Target, a DUF3152 domain-containing protein (possibly one domain of it): MDVEQGLELDGALFAEAVQKTLNDNRSWAHNGARTFERIHSGQPDFVITLASPDTTAEWCAKSGLDTTVDNVSCDSAATERVMINADRWARGSETYGDEIHAYRQMLINHEIGHRLGFNHVTCDKDGDLAPVMQQQSKFLDHDGITCRPNPWAYPQS

Starting design, an 86-residue minibinder: QKYNKFDSFRVLDFHKTGRPYKEPFESDNAYYMPEKLSDGKYKLTLILKDGTTESVEYEAKDSDSDEEIMEKVDKVIKELKKKLNF

Predicted structure:
């Protein structure tokens, strides 16, 4: 986990939130499906990185992704970095309203889902929970269907 | 750019490393120990913090999808929790 210097954000709180989210049984770690082992040294599978919009855009461009249009996060798949946009981390999204903690959990699980090889999906039935791999910051309504906000890969555990 | 650094992550992914679950894991403040008994036969042991243990054996085919295996493991965990009133 890396936190860009000069952000007006608490890097220790970011690291704690990431650890708590990934260890929740509702995450990708559900019932031992995956284990996110913390390592101090050696080659990581990913470095989740809290960074400014400009630094986020720089790393995401290395993987052919443009994060500047919608001011978003990305999995920089050509690198070890999973980029968390610090402006989104601080402000959340309209679709999550005042639920900043749930938004942050969704953001962590969604971007790690990309690192794990999952692509975007949506809910298929009006009133269902949005899959964690839905672009929930962008929309919850599509084709006359309204999905409910959901941060979790396995929300029923 | 300069970063404040914390521990990074390595992923042990059941879907990439084989079936069934190969590594012990913690869930809901309890410890689970997987074991392959023979081809297609597996055991999961639940260990509570007080040392109370219980085991359930289950079958998993090589033809089972990742989702089918996860559903079987979820059922085994529910059975283990019932046996221990957990």
């Amino acid at each position: 986990m890396d936190v860009e210097q000069g952000l007006e954000l608490d890097g220790a709180l970011f690291a704690e939130a990431v650890q708590k989210t990934l260890n929740d049984n509702r995450s990708w770690a559900h019932n031992g499906a995956r284990t996110f082992e913390r390592i101090h040294s050696g080659q990581p599978d990913f470095v989740i990185t809290l960074a400014s919009p400009d630094t986020t855009a720089e790393w995401c461009a290395k993987s052919g992704l443009d994060t500047t249009v919608d001011n978003v996060s990305c999995d920089s798949a050509a690198t070890e970095r999973v980029m968390i946009n610090a402006d989104r981390w601080a402000r959340g999204s309209e679709t999550y309203g005042d639920e900043i903690h749930a938004y942050r959990q969704m953001l962590i699980n969604h971007e790690i889902g990309h690192r794990l090889g999952f692509n975007h999906v949506t809910c298929d039935k009006d009133g269902d929970l949005a899959p964690v791999m839905q672009q929930q910051s962008k929309f919850l309504d599509h084709d006359g269907i309204t999905c409910r906000p959901n941060p979790w890969a396995y929300p029923q555990s | 750019q300069k970063y404040n650094k914390f521990d990074s992550f390595r992923v042990l992914d059941f879907h990439k490393t084989g079936r069934p679950y190969k590594e012990p894991f913690e869930s809901d403040n309890a410890y689970y120990m997987p074991e392959k008994l023979s081809d297609g036969k597996y055991k999961l042991t639940l260990i509570l913090k007080d040392g109370t243990t219980e085991s359930v054996e289950y079958e998993a085919k090589d033809s089972d999808s990742d989702e089918e295996i996860m559903e079987k493991v979820d059922k085994v965990i529910k059975e283990l929790k019932k046996k221990l009133n957990f």

The site follows the binder's first strand, whose backbone pairs with target residues 1–3, 35–39 and 45–46. Binder Phe9 and Val11 meet a hydrophobic patch that includes target Val18, Leu22, Phe36, Phe46 and Leu116. Further along, binder Tyr21, Phe25 and the helix gather around the target's 29–34 loop. All structures and binding effects here are computed, not measured.

The predicted takeaway for Ser8Tyr + Arg10His is that binding deteriorates against the starting design, which remains the incumbent. Binder Ser8 sits between target Met1, Ile39 and Pro44, while Arg10 forms a salt bridge with target Glu37. Tyrosine may crowd that space, and histidine is shorter and mostly uncharged, but the variant's placement is too uncertain to confirm either explanation.

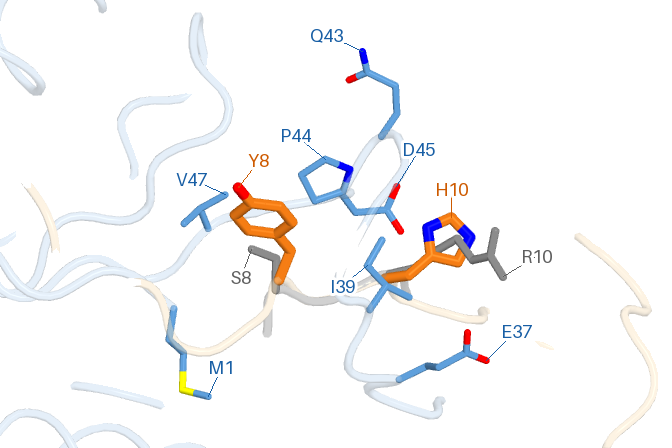
Ser8Tyr + Arg10His near target Met1, Glu37, Ile39 and Pro44, with old side chains gray, new ones orange and target residues blue. Only one of the repeated predictions is pictured each time, with dashes for its possible hydrogen bonds; the text counts only contacts that most of the models share.

For predicted binding, Val73Leu + Ile77Val is strongly beneficial, and this variant becomes the incumbent. In the binder's helix, Val73 only grazes target Asn31, whereas the longer leucine rests against target Ala33. Position 77 keeps its contact with Asn31, and binder Tyr21 gains hydrogen bonds to the backbone of target Gly32 and Ala33. The pair probably seats the target loop more snugly.

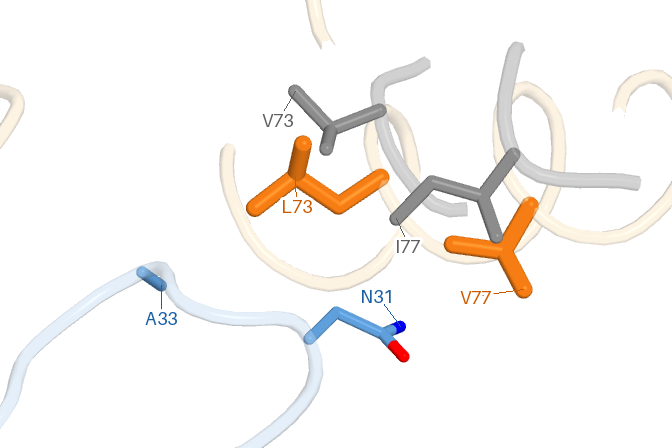
Val73Leu + Ile77Val beside target Asn31 and Ala33.

If Lys2Ile + Leu73Lys is introduced, the predicted verdict is severe impairment. The incumbent pairs its Lys2 backbone with target Gln5 and sets Leu73 against target Ala33. The variant has no reliable docking arrangement. A charge facing alanine's methyl group is a plausible cause, though Ile2 may contribute.

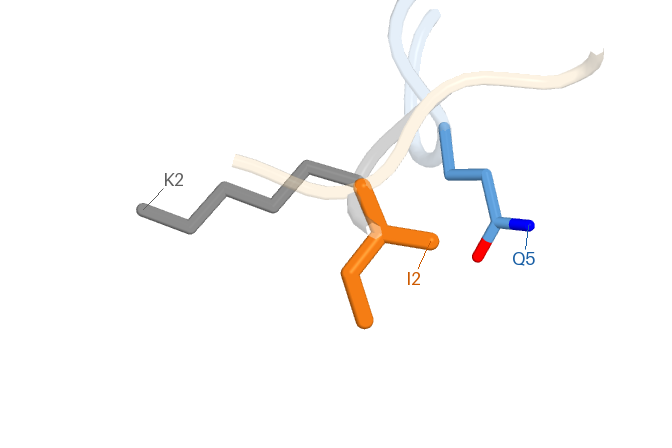
Lys2Ile beside target Gln5.

With Gln1Tyr + Asp13Thr, predicted binding deteriorates sharply. Binder Gln1 only brushes target Gln5, while tyrosine lies against target Glu4 and hydrogen-bonds to Glu58. However, threonine cannot retain binder Asp13's salt bridge with target Arg34. The pose shifts and binder Tyr21 loses its hydrogen bonds to the target loop, losses that apparently outweigh the terminal gain.

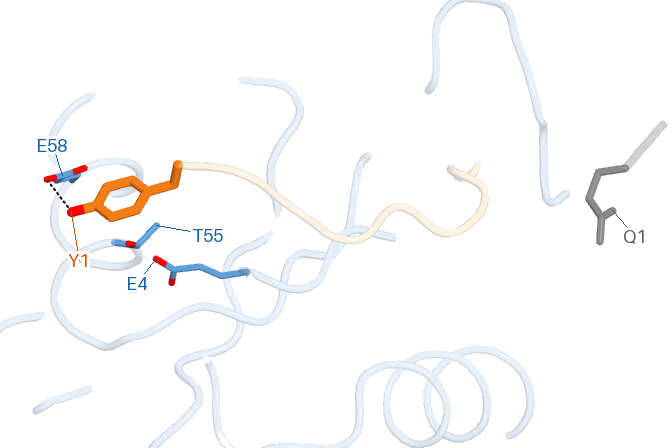
Gln1Tyr near target Glu4, Thr55 and Glu58, with the old binder laid onto the new pose.

Tyr32Asn is expected to be highly detrimental to binding. From the binder's third strand, Tyr32 leans against target Asn31, and the smaller asparagine makes no lasting contact. Binder Tyr21 also loses its bonds to target Gly32 and Ala33, suggesting that the ring supports the wider arrangement around this loop.

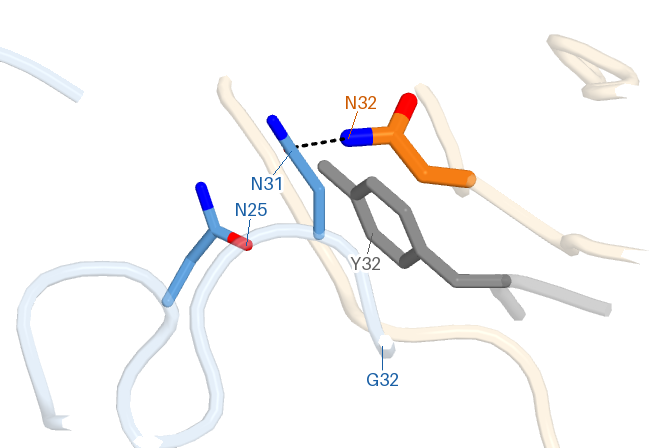
Tyr32Asn near target Asn25, Asn31 and Gly32.

For Phe14Ile, the predicted verdict is improvement, making it the new incumbent. Binder Phe14 shares a backbone hydrogen bond with target Ala33, yet isoleucine has no persistent target contact. Elsewhere, binder Arg19 gains a salt bridge with target Asp45 and Tyr21 trades its bond to target Ala33 for one to Thr35, while Phe25 loses some packing. The benefit seems indirect, and the contacts do not fully explain it.

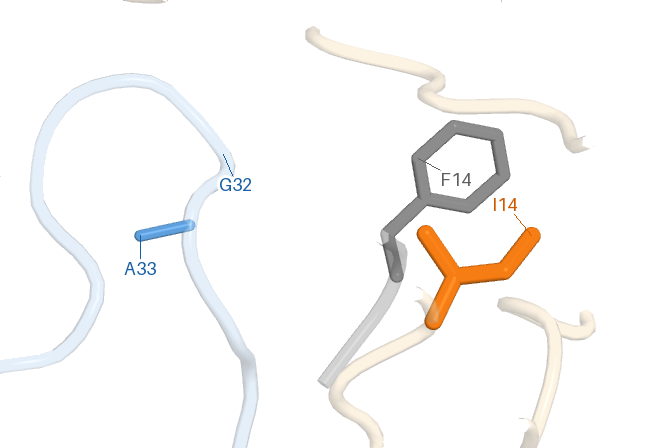
Phe14Ile beside target Gly32 and Ala33.

The modelled takeaway for Tyr3Leu + Ser8Val is much weaker binding. Binder Tyr3 spreads across target residues 2–4, Thr49 and Arg81 and hydrogen-bonds to Trp59. Leucine offers neither the flat ring nor the hydroxyl, while valine adds a branch beside target Pro44. The variant cannot be placed with confidence, and either substitution could be responsible.

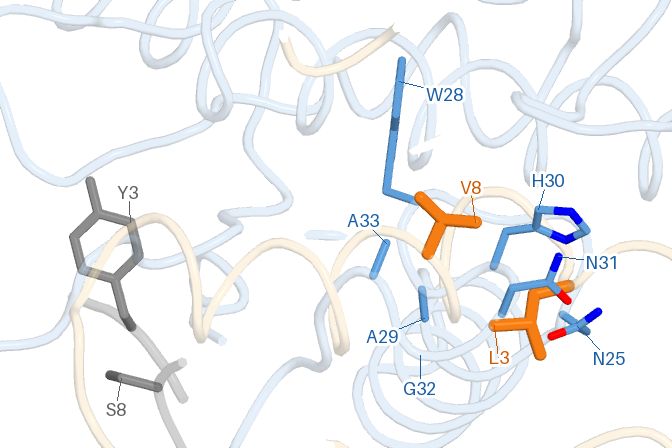
Tyr3Leu + Ser8Val, with the variant laid onto the earlier design's pose and target Asn25 and residues 28–33 drawn.

For predicted binding, Asp7Val + Tyr21Glu is strongly detrimental. Binder Asp7 forms a salt bridge with target Arg38 and pairs with Met1. Valine forfeits the charge and pairs with target Ile48 instead, suggesting that the strand has slipped. Meanwhile, Glu21 merely grazes target Thr35, where tyrosine covers and hydrogen-bonds to Gly32, Arg34 and Thr35.

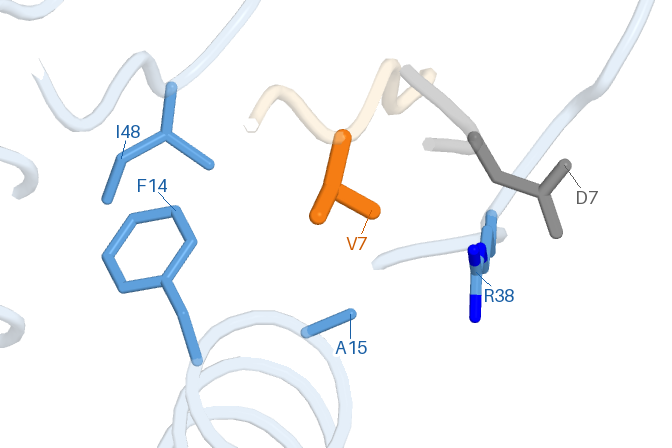
Asp7Val near target Phe14, Ala15, Arg38 and Ile48, with the old binder laid onto the new pose.

Introducing Arg10Lys + Tyr21Val is predicted to impair binding. Binder Lys10 preserves arginine's contacts with target Glu37 and Ile39 and adds a hydrogen bond to the Gln43 backbone. Val21 loses tyrosine's hydrogen bonds and scarcely reaches target Thr35, making it the likelier liability.

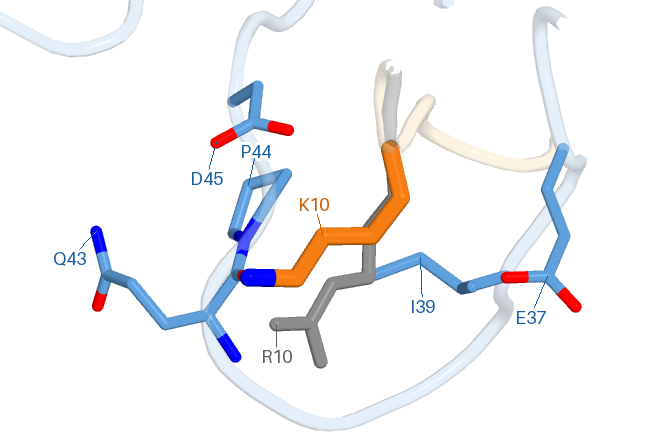
Arg10Lys among target Glu37, Ile39, Gln43, Pro44 and Asp45.

With Glu23Met + Pro24Tyr, predicted binding improves, and both substitutions join the incumbent. Neither original residue, in the binder's second strand, holds a stable target contact. Methionine now lies against target Gly32 and Thr35, a surface plausibly suited to its flexible, nonpolar chain, while Tyr24 only skims target Asn23. Binder Phe25 extends to target Asp24 and Asn25, and Tyr21 switches a hydrogen bond from Thr35 back to Ala33, although the Arg19 salt bridge disappears.

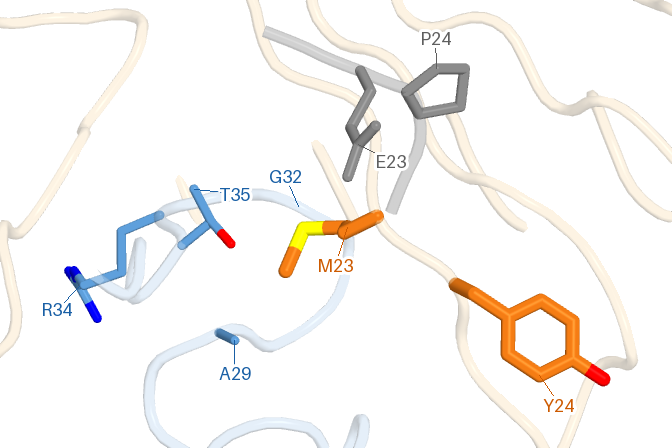
Glu23Met + Pro24Tyr near target Ala29, Gly32, Arg34 and Thr35, with the old binder laid onto the new pose.

Tyr3Asp + Arg10Phe is detrimental to modelled binding. Binder Phe10 keeps the backbone pairing with target Glu37 and adds packing against Ile39 and Pro44. Asp3 abandons all of tyrosine's contacts, perhaps partly because target Asp2 and Glu4 repel it. Binder Lys2 and Asn4 also lose their backbone pairing, suggesting that this end of the strand comes loose.

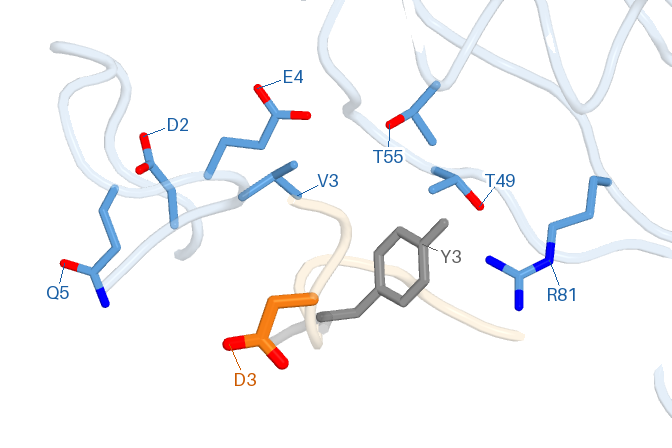
Tyr3Asp near target Asp2, Val3, Glu4, Thr49 and Arg81.

If Met23Glu + Val77Ile restores those starting residues, the expected verdict for binding is severe impairment. Binder Glu23 retains methionine's contact with target Thr35 but loses Gly32, and nearby Tyr21 releases much of its hold on the target loop. Position 77 meets target Asn31 either way. The contacts point toward position 23, without excluding crowding by isoleucine.

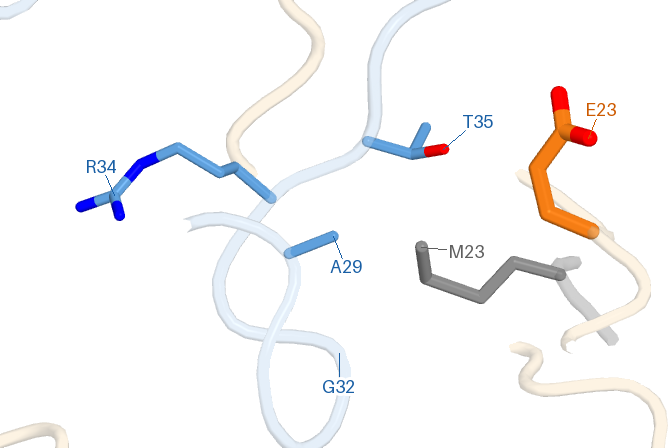
Met23Glu near target Ala29, Gly32, Arg34 and Thr35.

The takeaway for Ser8Val + Tyr21Ile is a steep fall in predicted binding. Binder Val8 keeps serine's backbone bond to target Ile39 and adds packing against Ile39 and Val47, so it appears to fit. Ile21 still meets target Arg34 and Thr35 but loses tyrosine's hydrogen bonds to Gly32, Ala33 and Arg34. Hydrophobic bulk seems a poor replacement for those polar contacts.

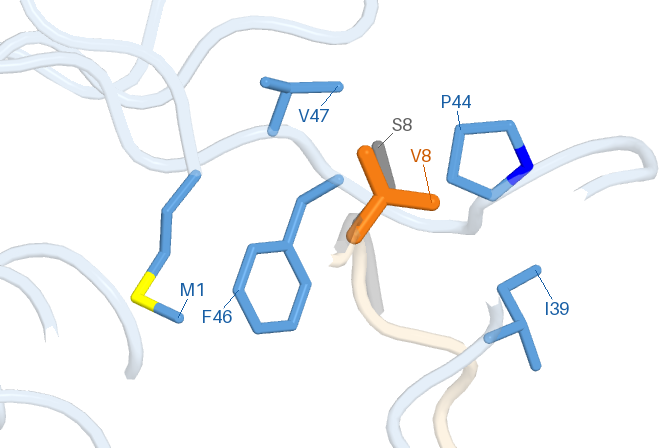
Ser8Val among target Met1, Ile39, Pro44, Phe46 and Val47.

For computed binding, Phe9Leu + Ser27Ile is detrimental. Binder Phe9 reaches target Met1, Val18, Leu22, Phe36, Arg38, Phe46 and Ile48, of which leucine retains only Arg38 and Phe46. Binder position 27 hardly meets target Asn25 in either form, so an underfilled hydrophobic pocket is the likelier explanation.

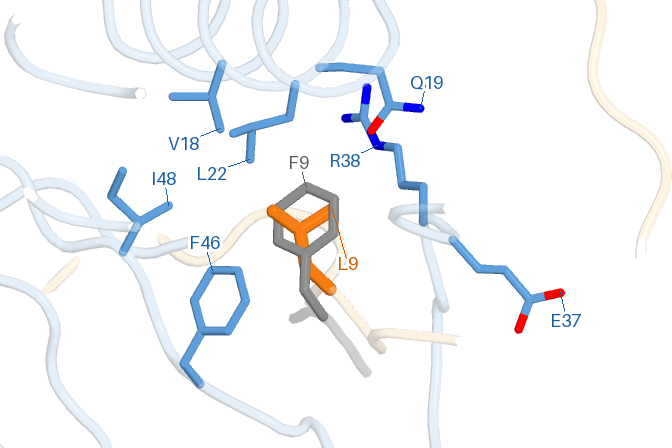
Phe9Leu among target Val18, Leu22, Arg38, Phe46 and Ile48.

With Asp74Pro, the predicted verdict is a large loss of binding. Binder Asp74 only grazes target Asn31, and proline brushes His30 and Asn31, so direct contacts explain little. Proline lacks the backbone NH that a helix needs and may distort the segment carrying binder Met70, Leu73 and Val77.

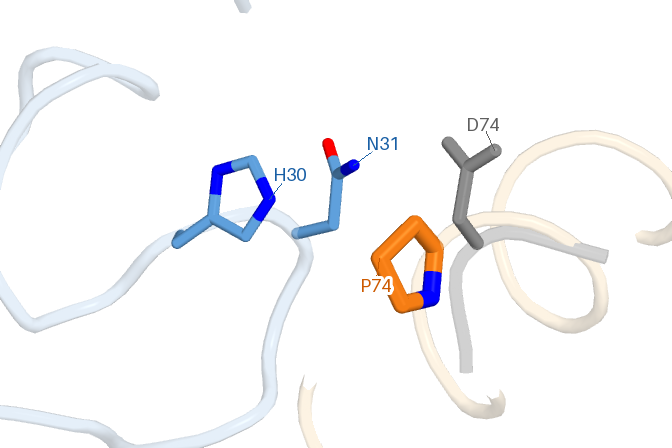
Asp74Pro beside target His30 and Asn31, with the old binder laid onto the new pose.

The best design carries Phe14Ile + Glu23Met + Pro24Tyr + Val73Leu + Ile77Val. It is predicted to bind far better than the start, with a confidently modelled interface.

Final design: QKYNKFDSFRVLDIHKTGRPYKMYFESDNAYYMPEKLSDGKYKLTLILKDGTTESVEYEAKDSDSDEEIMEKLDKVVKELKKKLNF

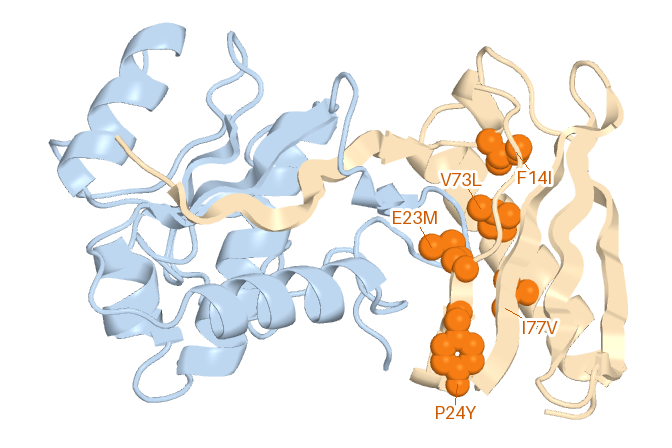
The whole final complex, with the target pale blue, the binder pale orange and side chains that differ from the start as orange spheres.

The predictions favor a binder that preserves the first strand's backbone pairing and its anchors: Tyr3 by target Trp59, acidic Asp7 against target Arg38, and aromatic Phe9 in the hydrophobic pocket. Binder Phe6 and Val11 add nonpolar packing but are untested. Around the target's 29–34 loop, they favor binder Tyr21 for backbone hydrogen bonds, Tyr32 against target Asn31, nonpolar Met23, Leu73 and Val77, and isoleucine over phenylalanine at 14. They argue against asparagine at binder position 32, proline at 74, smaller replacements for Tyr3, Phe9 or Tyr21, and charge at 23 or 73. Only positions 14, 32 and 74 are varied alone, so the other preferences are inferred from paired substitutions.